Mutating a nanobody against a PqqD family peptide chaperone

The target is an HPr-rel-A system PqqD family peptide chaperone from Burkholderiales, and the binder is a nanobody. Residues are numbered sequentially along each chain.

Target sequence: MRWRSAPDDEFLWAEWDREFVVFHRPSGQTHFVNAASAALLREILLEPMDALDASRALAAQSPDATDPDADFARYVFGLLVRFEELGLVVRVSP

Starting nanobody sequence: DVQLVESGGGSVQAGGSLRLSCAASGRISSISYMAWFRQAPGKEREFVVAIEMSDGSTSYADSVKGRFTISVDNAKDTVYLQMNSLKPEDTAVYYCAAIEEEPGLGIGTVYWGLGTQVTVSS

The predicted pose of the binder on its target:
């Protein structure tokens, strides 16, 4: 099960400090997201990934780049499901 | 839901001052941030200032730092934006925003007001 970010031109981003707001043009909705979510949407999911690979890619952005534990992978899975519900990512069929 | 009503916009000469108000109502107990954004003609909506409701910490866009001040009256559920030393570049529709975080995921919802026009002439 793999996800990819919606096309980049569907998003308008604003940020202050490490807080992020994204306006999603097709839905007309605006979301507040943390830095992990912004990295997933803007950088990591430009190519289709499953939750485990996405969690590894996200963890690799930290200075101490270590393999994520099961709780972190489960957190990232929850984010991807929520993003799909909001239209921010799409599921990629095999 | 959360409703936001902006007021206080208008026209002013460069160097002048305006004070915007944003009255919040509805389910406001879970709001984490109040913020102001603005949108100039032909441009995308941009961040101006935010205040964290829990501790009063503020963050300003560089273009307005030192000229704009956000404040909150919790008794009236109203947020203010004091705008001093206004420039023609500050001309925009100013939008109040309320940000509600979802527990557990670090995602939240942004509620917008309808906006109030600010026009600064040379």
């Amino acid at each position: 099960m793999r996800w990819r970010s919606a096309p980049d031109d569907e998003f308008l981003w604003a940020e202050w400090d490490r807080e992020f707001v994204v306006f999603h043009r097709p839905s007309g909705q605006t979301h507040f997201v943390n830095a992990a979510s912004a990295a997933l949407l803007r950088e990591i999911l430009l190519e289709p990934m499953d939750a485990l690979d996405a969690s590894r890619a996200l963890a690799a952005q930290s200075p101490d780049a270590t393999d994520p534990d099961a709780d972190f992978a489960r957190y990232v899975f929850g984010l991807l499901v929520r993003f799909e519900e909001l239209g921010l990512v799409v599921r990629v069929s095999p | 839901d959360v409703q936001l009503v902006e007021s206080g916009g208008g026209s002013v000469q460069a160097g002048g001052s305006l004070r915007l108000s944003c009255a919040a109502s509805g389910r406001i107990s879970s709001i984490s941030y109040m913020a102001w954004f603005r949108q100039a003609p032909g441009k995308e909506r941009e961040f101006v200032v935010a205040i964290e409701m829990s501790d009063g910490s503020t963050s300003y866009a560089d273009s307005v730092k030192g000229r704009f001040t956000i404040s909150v009256d919790n008794a009236k559920d109203t947020v203010y934006l004091q705008m001093n030393s206004l420039k023609p570049e500050d001309t925009a529709v100013y939008y109040c925003a309320a940000i509600e975080e979802e527990p557990g995921l670090g995602i939240g919802t942004v509620y917008w007001g309808l906006g109030t026009q600010v026009t600064v002439s040379s």

The structures and the effects of every mutation were computed, the effects from the predicted interfaces; none was measured by experiment.

The first mutant, I99W/G108R, carried two replacements in CDR3 of the starting design. The predicted consequence was strongly weakened binding, and the starting design was kept. In that design, the binder's I99 packed against the target's W16 and F32, while G108 formed a backbone-to-backbone hydrogen bond with F32. With tryptophan and arginine in their place, the prediction no longer settled on a reliable placement of the binder, so no new contacts can be read. Both new side chains are much larger than the ones they replaced, and crowding may have been the cause. The pair was changed together, so the loss cannot be assigned to either residue.

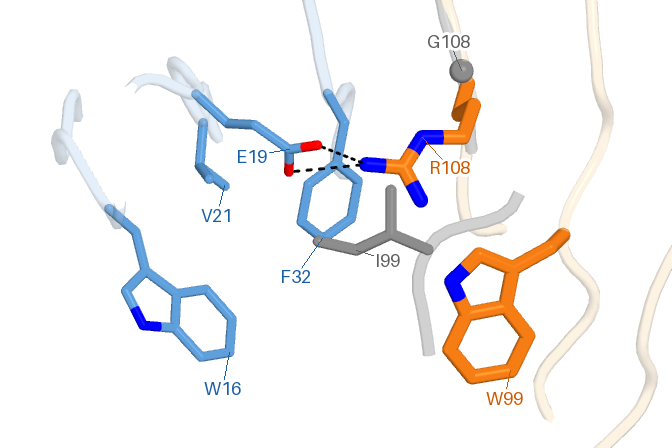
Close-up of I99W/G108R, with the old side chains in gray, the new ones in orange and the target's W16, E19, V21 and F32 in blue. Each close-up shows one of several predicted models, with close polar atoms joined by dashes; some don't hold up in repeat predictions, and the text doesn't count them.

The second mutant, L105W/V110S, also altered CDR3 of the starting design. This variant was predicted to bind the target far less avidly than the best design so far, and it was set aside. L105 had packed among the target's Y75, L79 and R82, and its backbone had hydrogen-bonded to Y75. V110 had lain against V21, T30 and F32, with a backbone-to-backbone hydrogen bond to T30. Neither set of contacts could be traced in the mutant, whose position on the target was uncertain. Serine is smaller and more polar than valine, and so less suited to a greasy contact, but the bulkier W105 may equally have been at fault.

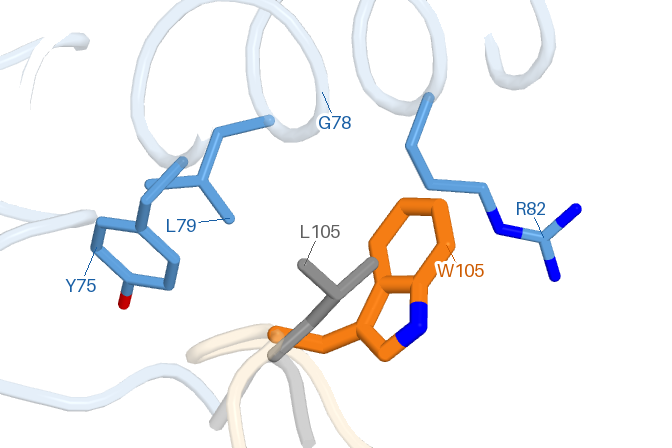
Close-up of L105W, with the target's Y75, G78, L79 and R82.

The mutant S59I made a single replacement in CDR2 of the starting design. It was annotated, on the prediction, as affinity-reducing, by a plain margin, and was not carried forward. S59 had packed on the target's W16 and hydrogen-bonded to D17. I59 still touched W16 and also lay against D17, but the hydrogen bond was gone. Isoleucine's side chain cannot form hydrogen bonds, so the likely cost was a polar partner for the acidic D17, which the added hydrophobic surface did not repay.

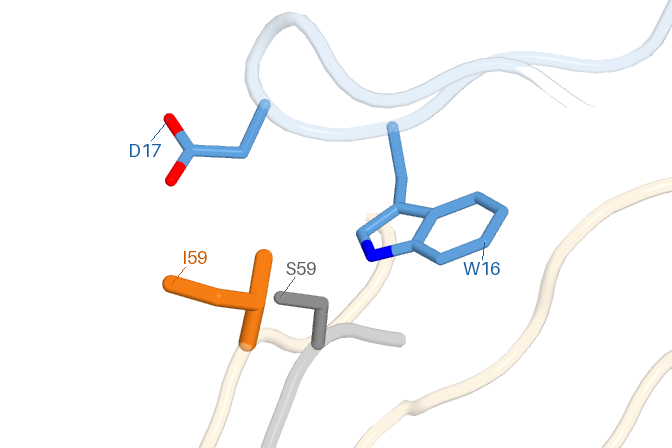
Close-up of S59I, with the target's W16 and D17.

The mutant E52R reversed the charge of another CDR2 residue in the starting design. Its effect on target engagement was predicted to be an improvement relative to the best design so far, and it became the new best. E52 had made no lasting contact with the target. R52 formed a salt bridge with the target's E19, and the binder's F37 also came to pack on A14. The simplest reading is one of charge: an acidic residue near E19 had offered it nothing, whereas a basic one could pair with it.

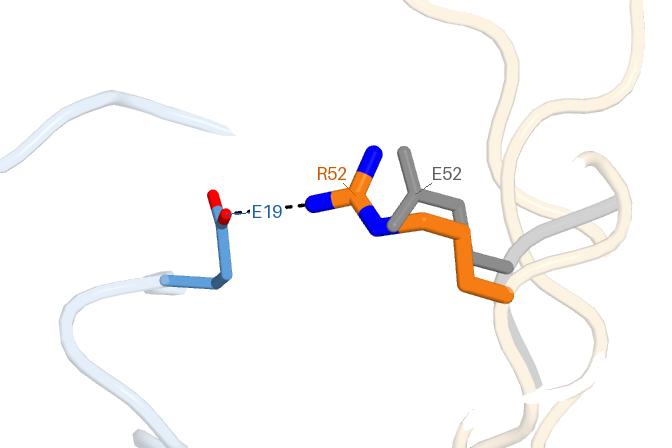
Close-up of E52R, with the target's E19.

The mutant Y33R/I99V/G108A was built on the E52R design and changed one residue in CDR1 and two in CDR3. In silico, the combination was expected to lower affinity for the target greatly, so the E52R design remained the best. Y33 had packed on the target's W16, E19 and F32 and hydrogen-bonded to E19; R33 kept only a salt bridge with E19. V99 held on to F32 but lost W16, while A108 retained its backbone hydrogen bond with F32. Elsewhere, the binder's E44 lost its salt bridge with R25, and F37 exchanged A14 and V21 for W16. There were small gains too, with E102 packing on R82 and T109 hydrogen-bonding to H31. The lost packing may have outweighed the new charge pair, but three simultaneous changes leave the cause open.

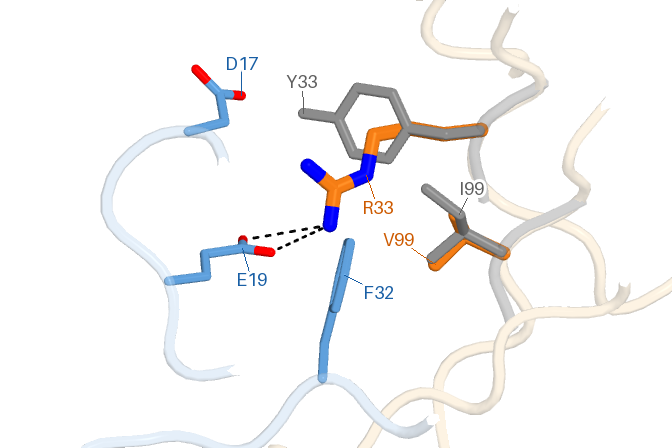
Close-up of Y33R and I99V, with the old binder laid onto the new pose and the target's D17, E19 and F32.

The mutant G108A tested one of those replacements alone in the E52R design. It rendered the binder, by prediction, much less potent at binding the target, and it was rejected. G108 had met the target's F32 through a backbone-to-backbone hydrogen bond. The model of the mutant gave no dependable docking from which to judge whether that bond survived. Alanine adds only a methyl group to glycine, so the result suggests that there is very little room for a side chain here. It also shows that G108A was enough by itself to produce a large predicted loss.

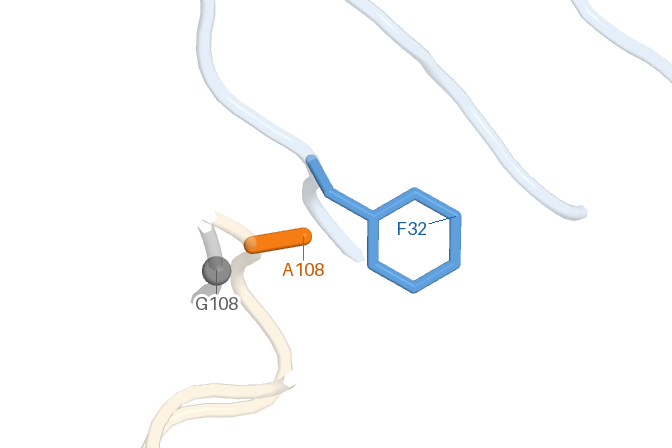
Close-up of G108A laid onto the earlier design's pose, with the target's F32.

The mutant I99V likewise made one replacement in the E52R design. The predicted consequence was preserved binding, about level with the best design so far, which was left unchanged. I99 had packed on the target's W16 and F32; the shorter V99 reached only F32, and the binder's F37 no longer packed on V21. Valine is still hydrophobic, which may be why the change was tolerated in this design despite the lost contacts.

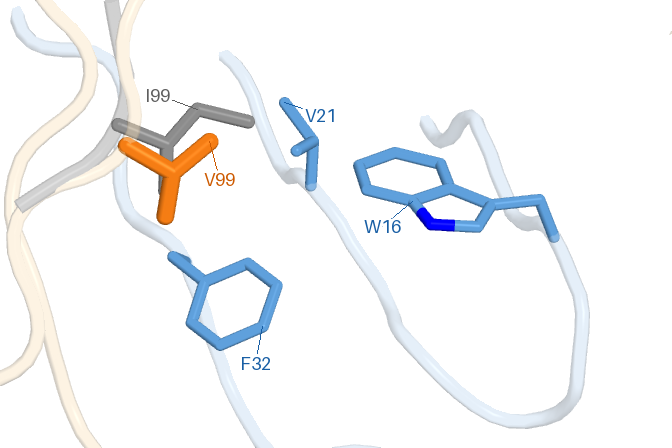
Close-up of I99V, with the target's W16, V21 and F32.

The mutant Y33R/G108A/T109I returned to the E52R design with one replacement in CDR1 and two in CDR3. This variant was predicted to bind the target much less avidly than the best design so far, and it was discarded. Y33 had contributed packing on W16, E19 and F32 and a hydrogen bond to E19, G108 its backbone bond to F32, and T109 only slight contact with T30 and F32. None of these could be followed in the mutant, which was not placed with confidence. G108A had already been costly alone and may account for the failure; the effects of Y33R and T109I stayed hidden behind it.

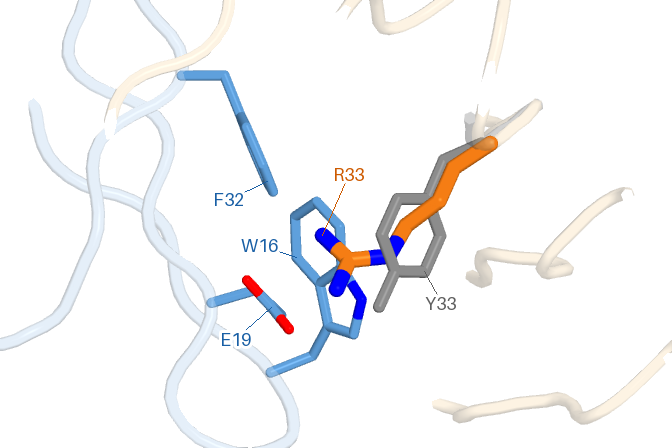
Close-up of Y33R laid onto the earlier design's pose, with the target's W16, E19 and F32.

The mutant G106P/G108L replaced two CDR3 glycines in the E52R design. It was annotated, again on the prediction, as strongly affinity-reducing, and the best design stood. Both glycines had made backbone-to-backbone hydrogen bonds to the target, G106 with N34 and G108 with F32. The mutant's binding position could not be modelled reliably. Leucine is larger than the alanine that had already failed at position 108, so crowding there is a reasonable suspicion. What proline did at position 106 cannot be separated from it.

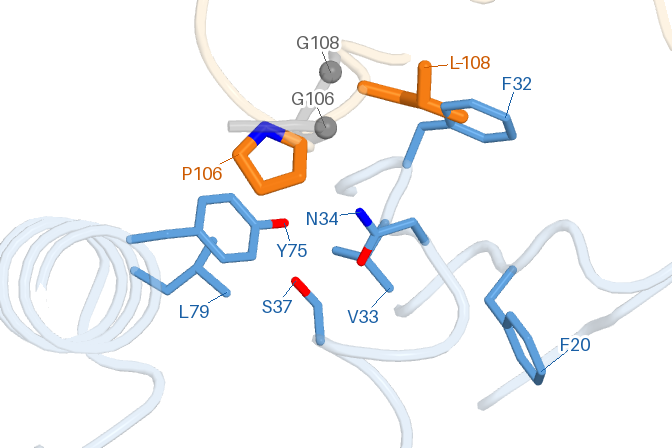
Close-up of G106P/G108L laid onto the earlier design's pose, with the target's F20, F32, V33, N34, S37, Y75 and L79.

The mutant I99V/G108A/T109I placed three replacements in CDR3 of the E52R design. Its effect on target engagement was predicted to be a large reduction relative to the best design so far, and it was not kept. The original I99 had packed on W16 and F32, G108 had bonded to F32 through its backbone, and T109 had only grazed T30 and F32. No trustworthy arrangement of the mutant replaced them. Since I99V alone had been neutral in this same design and G108A alone had been severe, the alanine is the likelier culprit, though T109I had not been tested by itself.

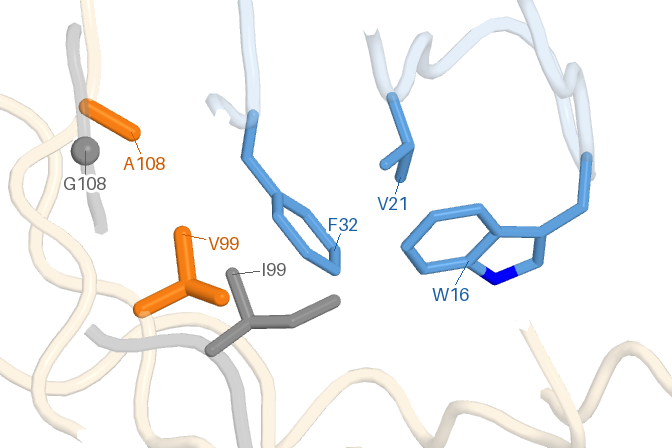
Close-up of I99V/G108A, with the target's W16, V21 and F32.

The mutant I31Y/Y33R/T109I combined two CDR1 replacements with one in CDR3, still in the E52R design. In silico, the combination was expected to raise affinity for the target, and it became the new best. R33 packed on the target's E19 and F32 and formed a salt bridge with E19, in place of the tyrosine's hydrogen bond and its packing on W16. The binder's F37 gained W16 but lost A14. Residue 31 made no lasting contact before or after, and residue 109 touched T30 and F32 only lightly in both forms. The charge pairing between R33 and the acidic E19 is the clearest local gain, but the three replacements were not tested separately.

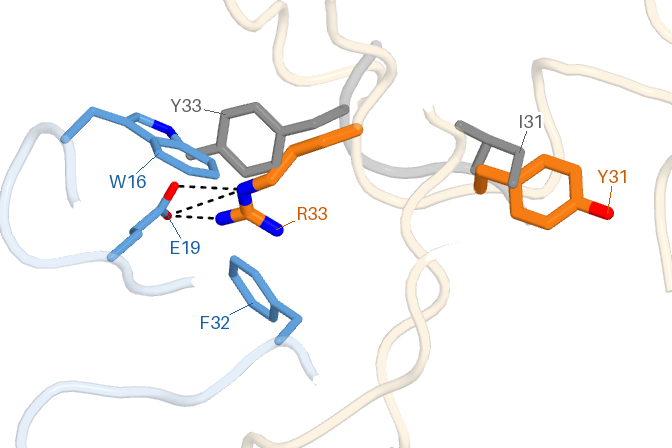
Close-up of I31Y/Y33R, with the target's W16, E19 and F32.

The mutant G108A was then made again, this time in the I31Y/Y33R/T109I design. It rendered the binder, by prediction, far less potent at binding the target, and the best design did not change. As before, G108 had supplied a backbone-to-backbone hydrogen bond to F32, and as before the alanine version could not be placed confidently. The repeat suggests that the intolerance of even a methyl group belonged to the site and did not depend on the earlier CDR1 sequence.

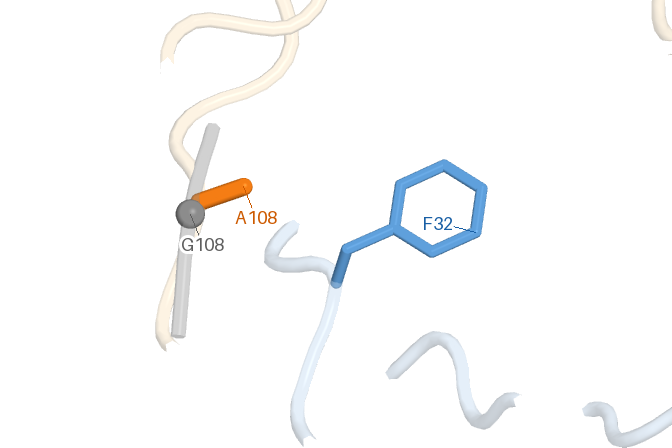
Close-up of G108A in the newer design, with the target's F32.

The mutant E102D/G104Y changed two CDR3 residues in the I31Y/Y33R/T109I design. The predicted consequence was strengthened binding, and this became the new best. E102 had formed a salt bridge with the target's R82, which D102, one carbon shorter, did not keep. G104 had made only marginal contact with Y75, whereas Y104 packed against it. The binder's I107 also gained packing on F83, and V110 on H31. Aromatic packing on Y75 may have more than offset the lost salt bridge, though the pair was not split.

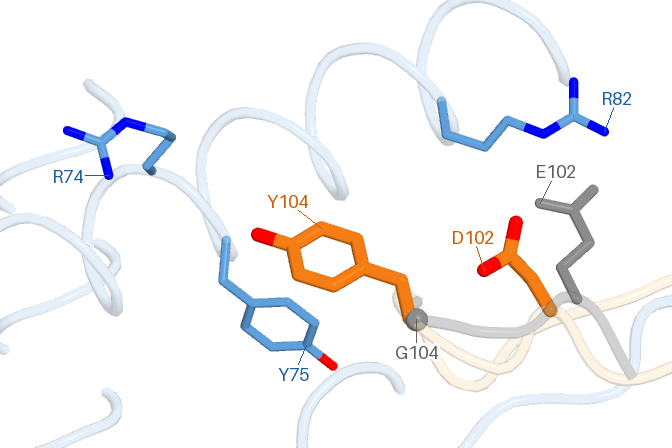
Close-up of E102D/G104Y, with the target's R74, Y75 and R82.

The mutant I99V was now repeated in the E102D/G104Y design. This variant was predicted to bind the target far less avidly than the best design so far, and it was turned down. V99 again kept F32 and lost W16. This time the backbone bond between the binder's G106 and the target's N34 also disappeared, as did the packing of V110 on H31. The same replacement had been neutral earlier, so its cost depended on the surrounding design. The listed contacts do not fully explain so large a change.

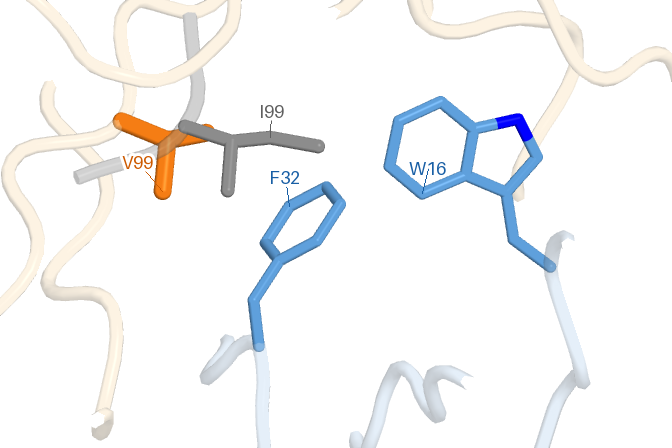
Close-up of I99V in the newer design, with the target's W16 and F32.

The mutant G108F put an aromatic residue at position 108 of the E102D/G104Y design. It was annotated, by prediction, as severely affinity-reducing, and it was not adopted. The glycine's backbone-to-backbone hydrogen bond with F32 could not be confirmed in the mutant, because no convincing placement emerged. An aromatic ring might have been hoped to stack on F32, but its bulk was probably too much for a site where alanine had failed.

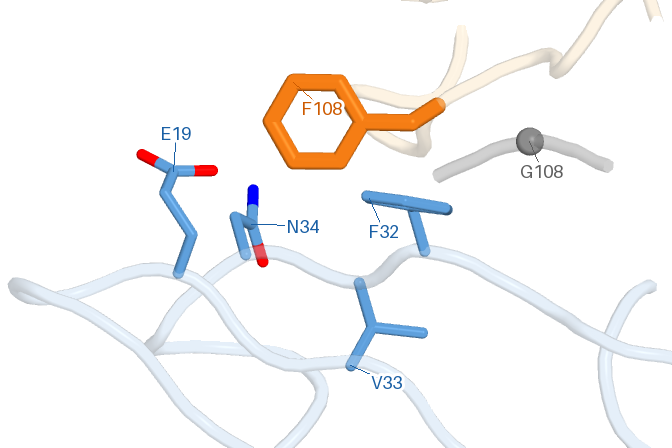
Close-up of G108F, with the target's E19, F32, V33 and N34.

The mutant I99Y/L105Y placed two tyrosines in CDR3 of the E102D/G104Y design. Its effect on target engagement was predicted to be a large reduction relative to the best design so far, which therefore stood. Y99 still packed on W16 and F32. Y105 still packed on Y75, G78, L79 and R82 and kept its backbone hydrogen bond to N34, but lost the one to Y75; the binder's F37 also lost V21. Most contacts survived, so they account poorly for the size of the drop, and the two replacements cannot be told apart.

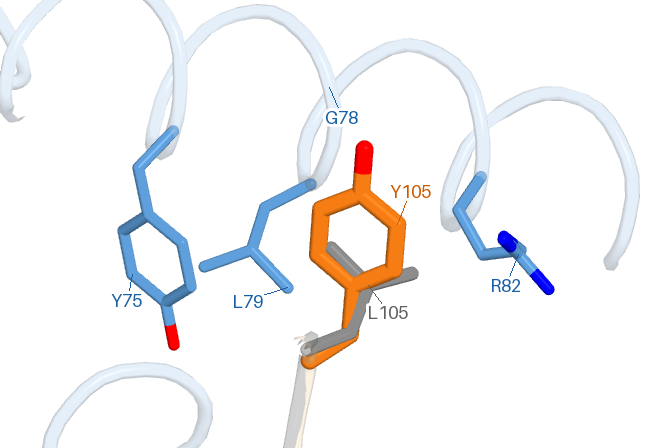
Close-up of L105Y, with the target's Y75, G78, L79 and R82.

The overall best was thus the E102D/G104Y design, which also carried E52R and I31Y/Y33R/T109I. It was predicted to be far better than the starting nanobody.

Final nanobody sequence: DVQLVESGGGSVQAGGSLRLSCAASGRISSYSRMAWFRQAPGKEREFVVAIRMSDGSTSYADSVKGRFTISVDNAKDTVYLQMNSLKPEDTAVYYCAAIEEDPYLGIGIVYWGLGTQVTVSS

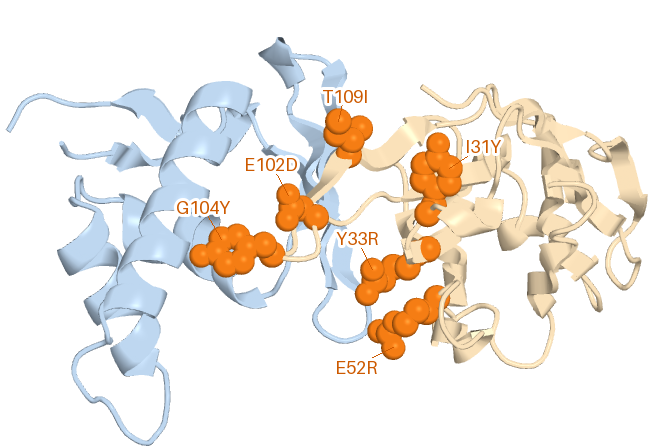
The whole final complex, with the target in pale blue, the binder in pale orange and the side chains that differ from the start shown as orange spheres.

Taken together, the predictions favor a binder that sets positive charge against the target's E19. Arginine at position 52 was supported on its own; arginine at position 33 was favored only alongside other changes, and it also appeared in two failed mutants that carried G108A. Position 59 wants a small polar residue such as serine, which can pack on W16 and hydrogen-bond to D17; isoleucine lost that bond.

In CDR3, position 108 should stay glycine. Alanine and phenylalanine each failed there alone, and arginine and leucine failed in combinations. Position 99 favors isoleucine, packed between W16 and F32: valine was neutral in one design and very costly in a later one, while tryptophan and tyrosine failed only in company. Leucine is the safe choice at position 105, against Y75, G78, L79 and R82, since both aromatic replacements tried there came with large losses, though never alone. Tyrosine at position 104 looks useful for packing on Y75, with the reservation that it arrived together with E102D.

Other contacts in the final model were not tested separately: E44 with R25, I107 with V33, L79, R82 and F83, and V110 and W112 around T30. They are reasonable to preserve, but their individual importance remains unknown. Above all, the predictions advise against adding bulk at position 108 and against assuming that a replacement tolerated in one design will be tolerated in the next.